Fitting an antibody Fv to an ATP synthase delta/epsilon domain

How do you cover a sheet of aliphatic and aromatic side chains while also satisfying the lysines, carboxylates and exposed backbone around it? That is the problem at this site on the ATP synthase F1 complex delta/epsilon subunit N-terminal domain-containing protein from the Microgenomates group.

Target sequence: MDPQTDTQFLQVKILSPKEVIFEGPVFAVSSKNTSGDFDILPQHANFITLLQGVPITVKKPKNETATFNFPLAIIYASNNKVTIFTEIQLDFGPN

Starting Fv: VH: EVQLVESGGGLVQPGGSLRLSCAASGFTIDDSEMHWVRQAPGKGLEWVASILPGFSLTYYADSVKGRFTISADTSKNTAYLQMNSLRAEDTAVYYCARQDFDPDSDSTRYYWGQGTLVTVSS VL: DIQMTQSPSSLSASVGDRVTITCRASQSSSSSVAWYQQKPGKAPKLLIYSTSNLESGVPSRFSGSRSGTDFTLTISSLQPEDFATYYCQQQGRGLLTPWTFGQGTKVEIK

Modelled complex:
Amino acid sequence: MDPQTDTQFLQVKILSPKEVIFEGPVFAVSSKNTSGDFDILPQHANFITLLQGVPITVKKPKNETATFNFPLAIIYASNNKVTIFTEIQLDFGPN
Amino acid sequence: EVQLVESGGGLVQPGGSLRLSCAASGFTIDDSEMHWVRQAPGKGLEWVASILPGFSLTYYADSVKGRFTISADTSKNTAYLQMNSLRAEDTAVYYCARQDFDPDSDSTRYYWGQGTLVTVSS
Amino acid sequence: DIQMTQSPSSLSASVGDRVTITCRASQSSSSSVAWYQQKPGKAPKLLIYSTSNLESGVPSRFSGSRSGTDFTLTISSLQPEDFATYYCQQQGRGLLTPWTFGQGTKVEIK
Repeated sequence: MDPQTDTQFLQVKILSPKEVIFEGPVFAVSSKNTSGDFDILPQHANFITLLQGVPITVKKPKNETATFNFPLAIIYASNNKVTIFTEIQLDFGPN
Repeated sequence: EVQLVESGGGLVQPGGSLRLSCAASGFTIDDSEMHWVRQAPGKGLEWVASILPGFSLTYYADSVKGRFTISADTSKNTAYLQMNSLRAEDTAVYYCARQDFDPDSDSTRYYWGQGTLVTVSS
Repeated sequence: DIQMTQSPSSLSASVGDRVTITCRASQSSSSSVAWYQQKPGKAPKLLIYSTSNLESGVPSRFSGSRSGTDFTLTISSLQPEDFATYYCQQQGRGLLTPWTFGQGTKVEIK
């Protein structure tokens, strides 16, 4: 197994409750949270963050990018895999 | 080892209030969904409420909306269920449960506490 | 919301029997199912997650499978400790989705 080839990609999955919106290898996932702009790159440490009303950009092979916009999303990143949950239902307790 | 320990159950009159606790160990609740599930005597399992403690995001079953509040204190690694305006039909064993998504294996695991009994009776 | 219709509601079987329990999802968009064993006075114990994956420490006589919207738990050779109530749980793709359980199947000694 070529370590450089295997660690050059993130495997990204963008999910809603009903469907897979995007799935595939990318070089980077970029967005912004309350701490500022961030990039998720291969071999990134574990990372979980909430995104509210900001674009999510993936840098795909062959210098292609895709941009996704969701009112609310949560990103789970671990071991070169990035799972992005969208269309999150919310309720509040009494009030 | 993942452990969930519920407490705070007991006997309460209709219209009363009770607060359940779920003390977690072996993991950090910040990174997991925490759930309350109840089981009335002789009946099946009913989901009650969920929280993502790291983000304070919540969702409730229709049967408890407006009466129950799920919460968490991440510094104590503990989830809570505040139950108000209790009714006889709320009588059940209340379980705390962890839903743990692992992006590496693309899988979800479930862990349960032992339960705490809530009895709502005149 | 997705409904999980579990059948049978009860069954009687002998040690050594092959037992099957079925849950039917109301919609074909259900992604997977978890299976639980529950004994009186105890919390549910996870047996199978993601439809067919055996939880650690669960005997290999338990297996899970899917055909369309039908999910099946199989016990290949029933043992004395397997007399219990079994529940399925729908696993959605999202976060903070409601959990939906089947009604339960009580497995009794014949």

Nothing here is measured in a lab: the structures are predicted, and each effect is judged by the model's interface score. Numbering runs sequentially along each chain and follows no antibody scheme. Each variant is built on and compared with the current lead, meaning the best design so far.

The first variant swaps heavy-chain L to N at position 57, where the leucine rests against target L90. Predicted affinity is far lower, and the swap is dropped. The model cannot place this variant reliably. A likely reason is that an amide is costly to dehydrate against a leucine, which offers it no hydrogen bond.

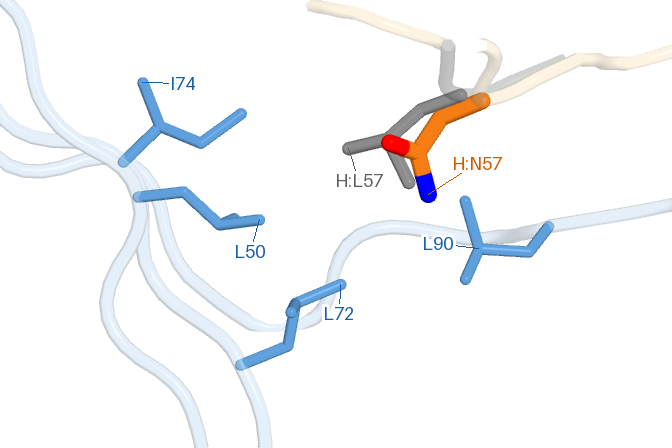
Heavy-chain L to N at position 57 is laid onto the lead's pose, with the old side chain gray, the new one orange, and target L50, L72, I74 and L90 blue. In every panel, a dashed line is a polar contact in that particular model; the discussion ignores those that don't recur across predictions.

Next come heavy-chain Y to T at position 59 and D to W at position 104, plus light-chain L to W at position 95. The tyrosine lies along target Q89, L90 and D91, the aspartate hydrogen-bonds to target S78 and K81, and the leucine covers target I74, Y76 and F85. By the score, this variant is far inferior. No trustworthy complex emerges, and the loss cannot be assigned to any one swap.

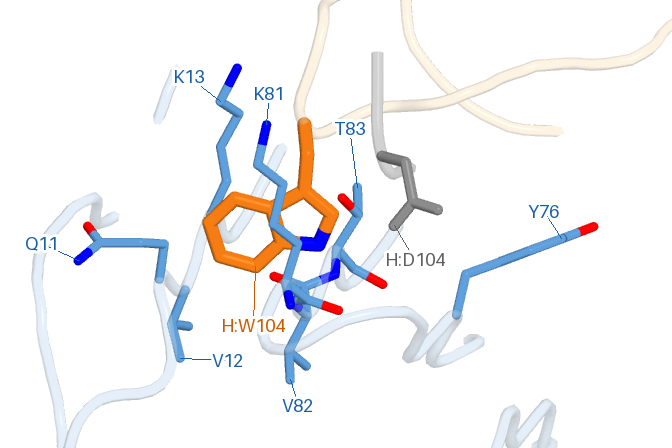
Heavy-chain D to W at position 104, overlaid on the lead's pose near target Q11, K13, K81 and T83.

Another variant combines heavy-chain F to I at position 55 and F to Q at position 101 with light-chain R to L at position 93. Heavy-chain F55 touches target I48, T49, L50 and I74, heavy-chain F101 meets target Y76, T83 and F85, and the arginine leans on target P17. The result is much lower predicted affinity, with the binding geometry left uncertain. Removing both rings from a largely nonpolar surface is a plausible cause.

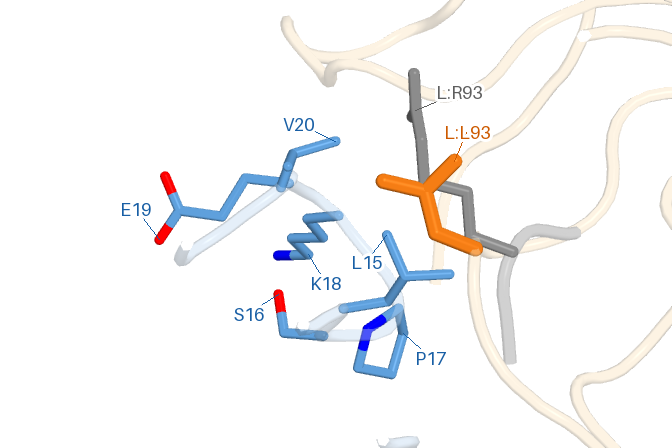
Light-chain R to L at position 93, beside target L15 through V20.

Now take heavy-chain D to L at position 31, next to target I48, with light-chain L to I at position 95, over target I74, Y76 and F85. Predicted affinity is essentially unchanged, so the starting design remains the current lead. Both new residues keep those partners, and the isoleucine also reaches target I88. Extra hydrophobic contact apparently need not pay.

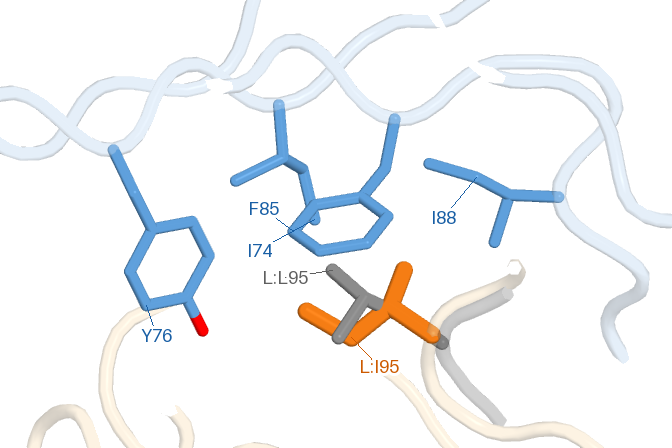
Light-chain L to I at position 95, among target I74, Y76, F85 and I88.

Heavy-chain D to W at position 104 is then tried alone. The aspartate sits by target S78 and N79, hydrogen-bonding to S78 and making a backbone hydrogen bond with K81. Predicted affinity is higher, and this becomes the current lead. The tryptophan lies across target Q11, V12, K13 and K81 and hydrogen-bonds to T83. Heavy-chain P103 trades target S78 for T83 and gains a backbone hydrogen bond with K13, while heavy-chain F101 loses target Y76 and T83. The indole probably suits these strands because it can cover the lysines' hydrocarbon stems while donating a hydrogen bond.

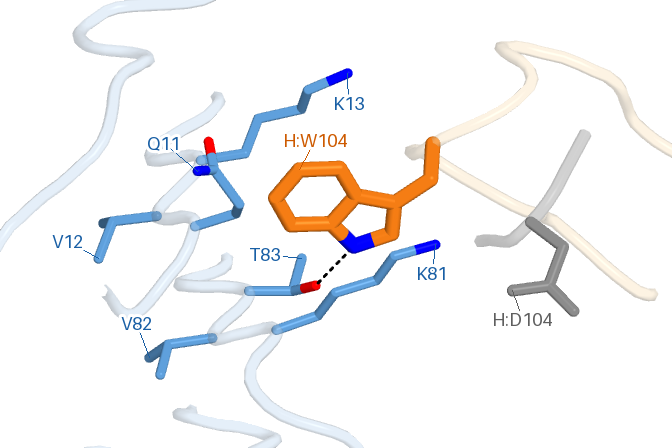
Heavy-chain D to W at position 104, with the old binder laid onto the new pose by target Q11, V12, K13, K81 and T83.

On that background come heavy-chain Y to F at position 59 and F to V at position 101, with light-chain L to I at position 95. The tyrosine spans target Q89 to D91 and hydrogen-bonds to Q89, the phenylalanine touches target F85, and the leucine touches target I74 and F85. This variant is inferior by the score. Heavy-chain F59 loses the hydrogen bond and target L90, the valine keeps target F85, and the isoleucine adds target I88. Since the light-chain swap was tolerated earlier, suspicion falls on the heavy-chain pair.

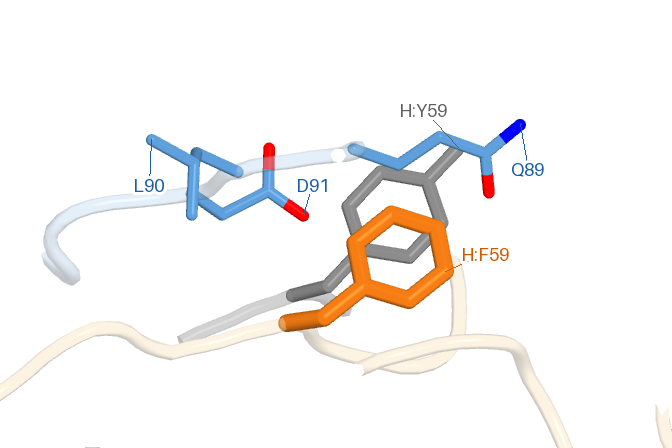
Heavy-chain Y to F at position 59, against target Q89, L90 and D91.

The next variant carries heavy-chain S to Y at position 32 and W to D at position 104, plus light-chain R to Y at position 93. The serine has no stable partner, the tryptophan covers the strands around target K13 and K81, and the arginine meets target P17. Predicted affinity comes out far lower. Light-chain Y93 spreads over target L15, S16, P17 and F85 and hydrogen-bonds to the T86 backbone, while heavy-chain Y32 finds no partner. The aspartate hydrogen-bonds to target N79 and K81, and heavy-chain F55 loses target I74. Giving up the tryptophan likely explains part of the drop.

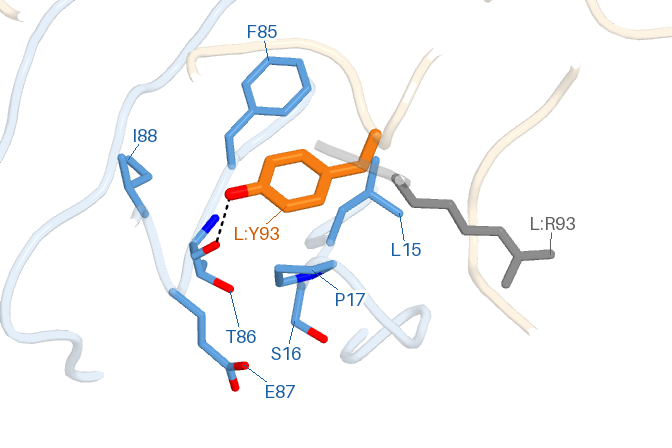
Light-chain R to Y at position 93, near target L15, S16, P17, F85 and T86.

Heavy-chain Y to N at position 59, along target Q89 to D91, is paired with light-chain L to I at position 95, on target I74 and F85. The score rates the pair inferior. The asparagine only grazes target Q89 and D91. Although the isoleucine adds target Y76, light-chain R93 and L96 lose target P17 and I88, respectively. Asparagine is probably too short to replace the ring along this loop.

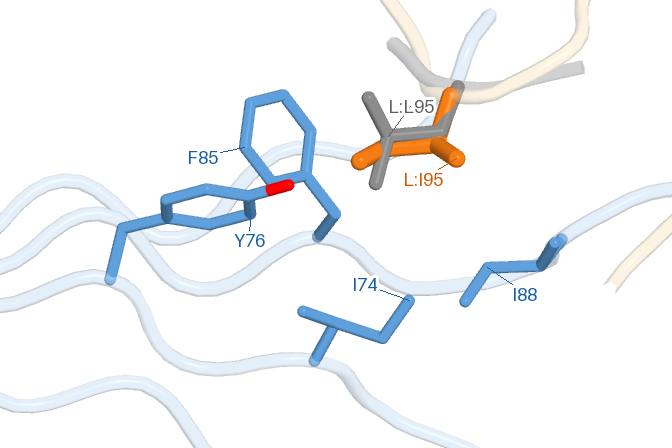
Light-chain L to I at position 95, with target I74, Y76, F85 and I88.

Consider heavy-chain T to Y at position 58 with light-chain S to G at position 32. The threonine hydrogen-bonds to the backbone of target D91, and the serine makes no lasting contact. This variant is superior by the score, and both swaps join the current lead. The tyrosine keeps the backbone pairing with target D91, rests on D91 and N95, and hydrogen-bonds to the G93 backbone, though heavy-chain Y60 loses target G93. Longer reach along the target's tail may be the benefit, but the glycine, which has no steady partner, could help indirectly.

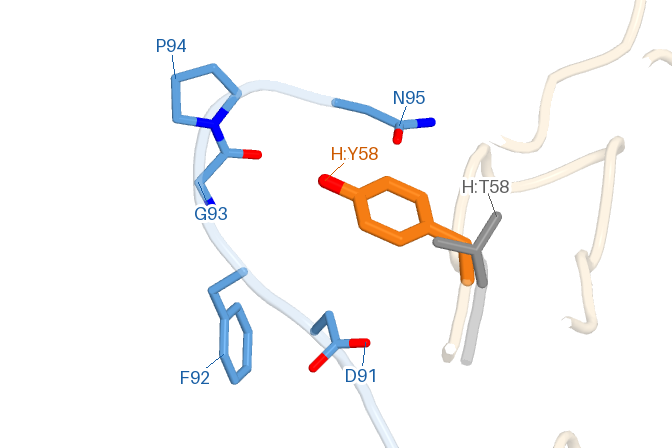
Heavy-chain T to Y at position 58, along target D91 through N95.

Light-chain S to K at position 30 replaces a serine that has no consistent target contact. Predicted affinity stays about level, and the swap is not kept. The lysine finds no regular partner either, which probably explains the indifference.

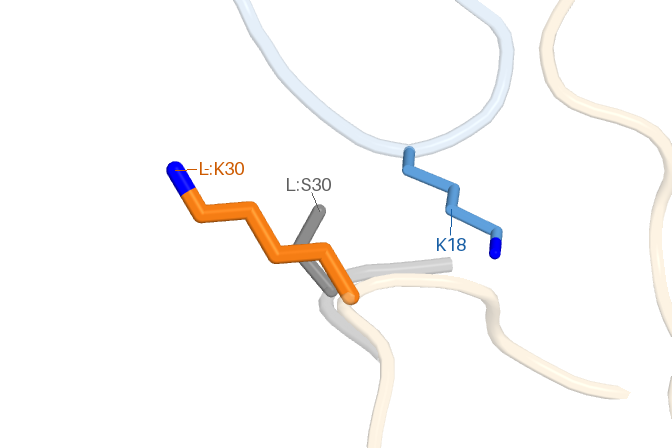
Light-chain S to K at position 30, shown with target K18.

Then come heavy-chain Y to P at position 59, beside target Q89 to D91, and light-chain L to Y at position 96, against target I88. The pair is far inferior by the score and yields no dependable placement. Proline removes the aromatic ring and may distort the neighboring backbone that pairs with target D91, though crowding by the new tyrosine is also possible.

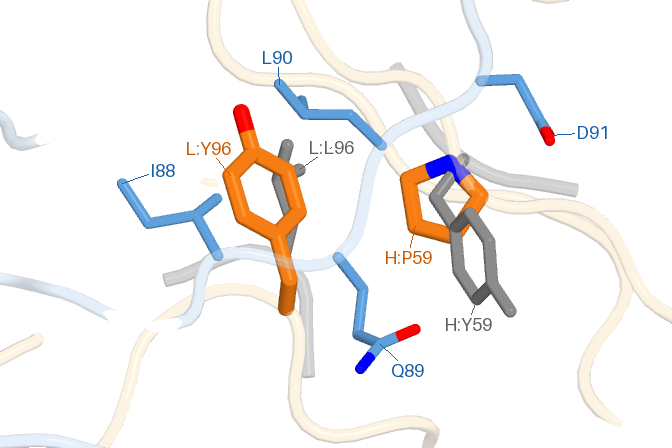
Heavy-chain Y to P at position 59 and light-chain L to Y at position 96, laid onto the lead's pose by target I88 through D91.

An all-light-chain variant has S to K at position 30, E to Q at position 55 and Q to G at position 91. None of the old residues holds a steady target contact. Predicted affinity is higher, so all three enter the current lead. Light-chain K30 now pairs backbone to backbone with target K18 and touches V20. Light-chain I2 and Q27 also engage target K18, and heavy-chain F55 gains target Y76. Because the lysine alone made no difference, one or both companion swaps probably matter, perhaps by letting its loop settle against the target.

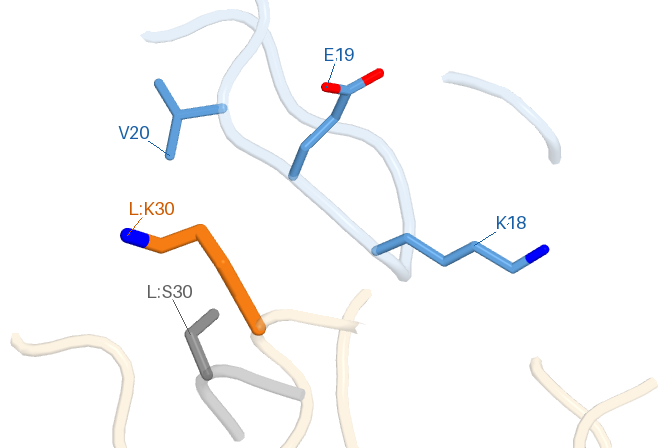
Light-chain S to K at position 30, next to target K18, E19 and V20.

Heavy-chain F to Y at position 101 is combined with light-chain S to R at position 29 and T to P at position 97. The phenylalanine sits on target L15 and F85, the serine meets target K18, and the threonine just brushes target P17. Predicted affinity is much lower, and the model settles on no clear arrangement. A buried hydroxyl, repulsion from target K18 or a kinked loop could each be responsible.

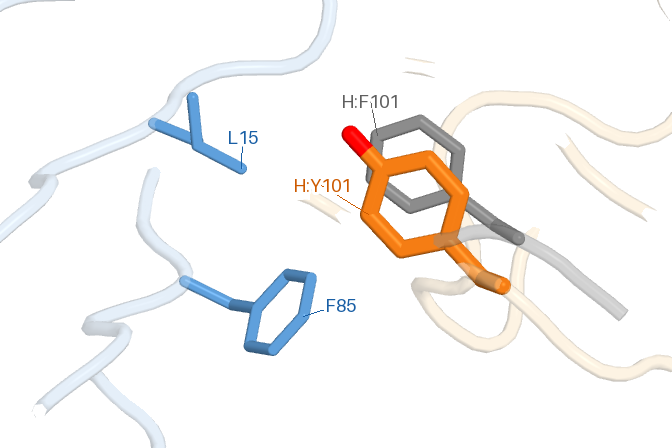
Heavy-chain F to Y at position 101, with target L15 and F85.

Light-chain P to S at position 98 alters a residue resting against target Q89. The score is about the same, and the proline stays. The serine hardly reaches target Q89, suggesting that this contact contributes little.

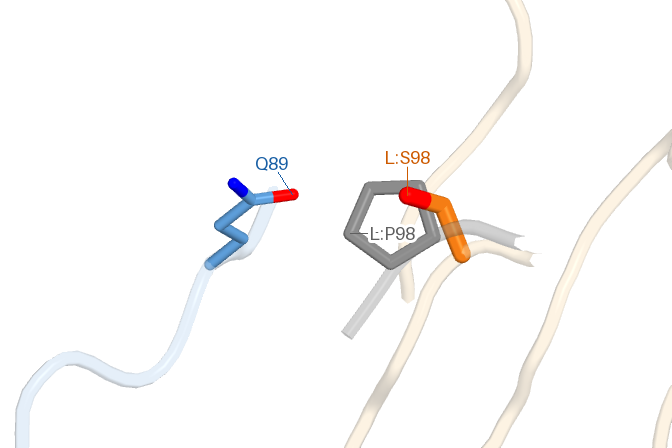
Light-chain P to S at position 98, beside target Q89.

A heavy-chain variant brings L to V at position 57, F to D at position 101 and P to I at position 103. The leucine touches target L90, and the phenylalanine and proline share target L15 and F85. The proline also meets target T83 and makes a backbone hydrogen bond with K13. This set proves far inferior by the score, with no reliable structure to inspect. A carboxylate on a hydrophobic patch is a natural suspect, although its effect is not isolated.

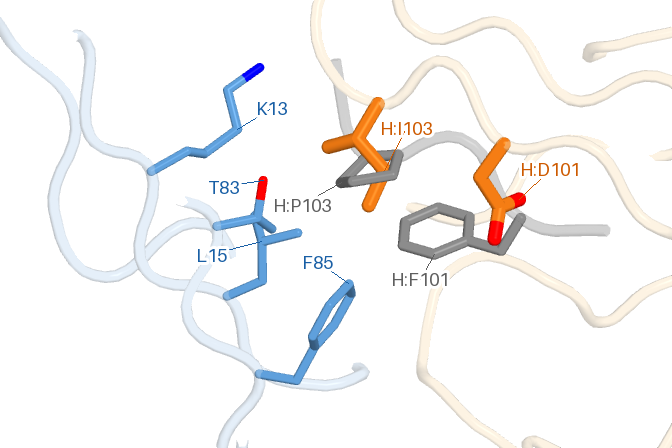
Heavy-chain P to I at position 103 and F to D at position 101, near target K13, L15, T83 and F85.

Heavy-chain F to T at position 55 comes with light-chain L to W at position 95. The phenylalanine covers target I48, L50, I74 and Y76, and the leucine covers target I74, F85 and I88. Predicted affinity is far lower. The threonine retains only target I48, while the tryptophan spans target I48, I74, Y76 and F85. Heavy-chain D31 and L52 gain contacts, but heavy-chain Y59, Y60 and K65 lose some with target L90 and D91. Moving bulk from one chain to the other may tilt the Fv away from that loop.

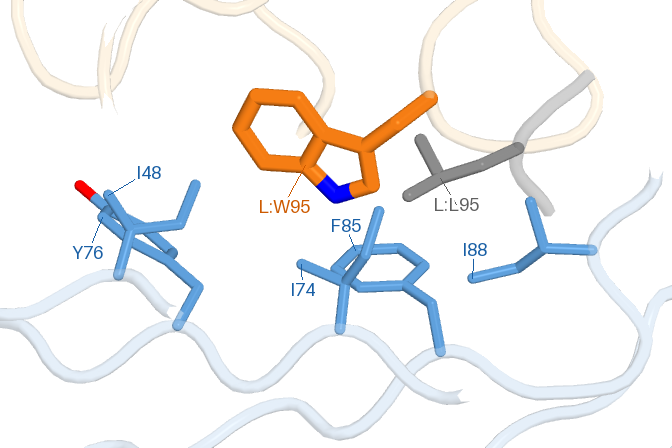
Light-chain L to W at position 95, among target I48, I74, Y76, F85 and I88.

The best design overall carries heavy-chain Y58 and W104 with light-chain K30, G32, Q55 and G91. Its predicted affinity is far higher than the starting design's, and its interface is modelled with confidence.

Final Fv: VH: EVQLVESGGGLVQPGGSLRLSCAASGFTIDDSEMHWVRQAPGKGLEWVASILPGFSLYYYADSVKGRFTISADTSKNTAYLQMNSLRAEDTAVYYCARQDFDPWSDSTRYYWGQGTLVTVSS VL: DIQMTQSPSSLSASVGDRVTITCRASQSSKSGVAWYQQKPGKAPKLLIYSTSNLQSGVPSRFSGSRSGTDFTLTISSLQPEDFATYYCQQGGRGLLTPWTFGQGTKVEIK

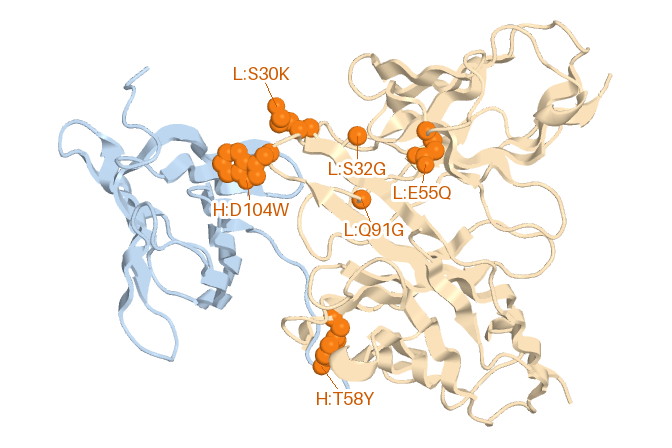
The whole final complex, with the target pale blue, the binder pale orange and side chains that differ from the start as orange spheres.

For this target, the predictions favor hydrophobic cover across the middle of the site. That means aromatic heavy-chain F55 on target I48, L50, I74 and Y76, heavy-chain F101 and P103 on target L15 and F85, and a medium aliphatic residue at light-chain position 95. Tryptophan at heavy-chain position 104, lying over target K13 and K81, is the one gain traced to a single swap.

At the edges, they favor leucine at heavy-chain position 57 against target L90, tyrosines at heavy-chain positions 58 and 59 around target D91, and a salt bridge from heavy-chain K65 to that aspartate. They also favor backbone pairing with target D91 and K18, the latter seen when light-chain K30 comes with Q55 and G91. They disfavor asparagine at heavy-chain position 57. Every variant that replaces heavy-chain F55, Y59 or F101, or puts tryptophan at light-chain position 95, is also inferior by the score, so those swaps are best avoided, with the caveat that each was tried only in combination.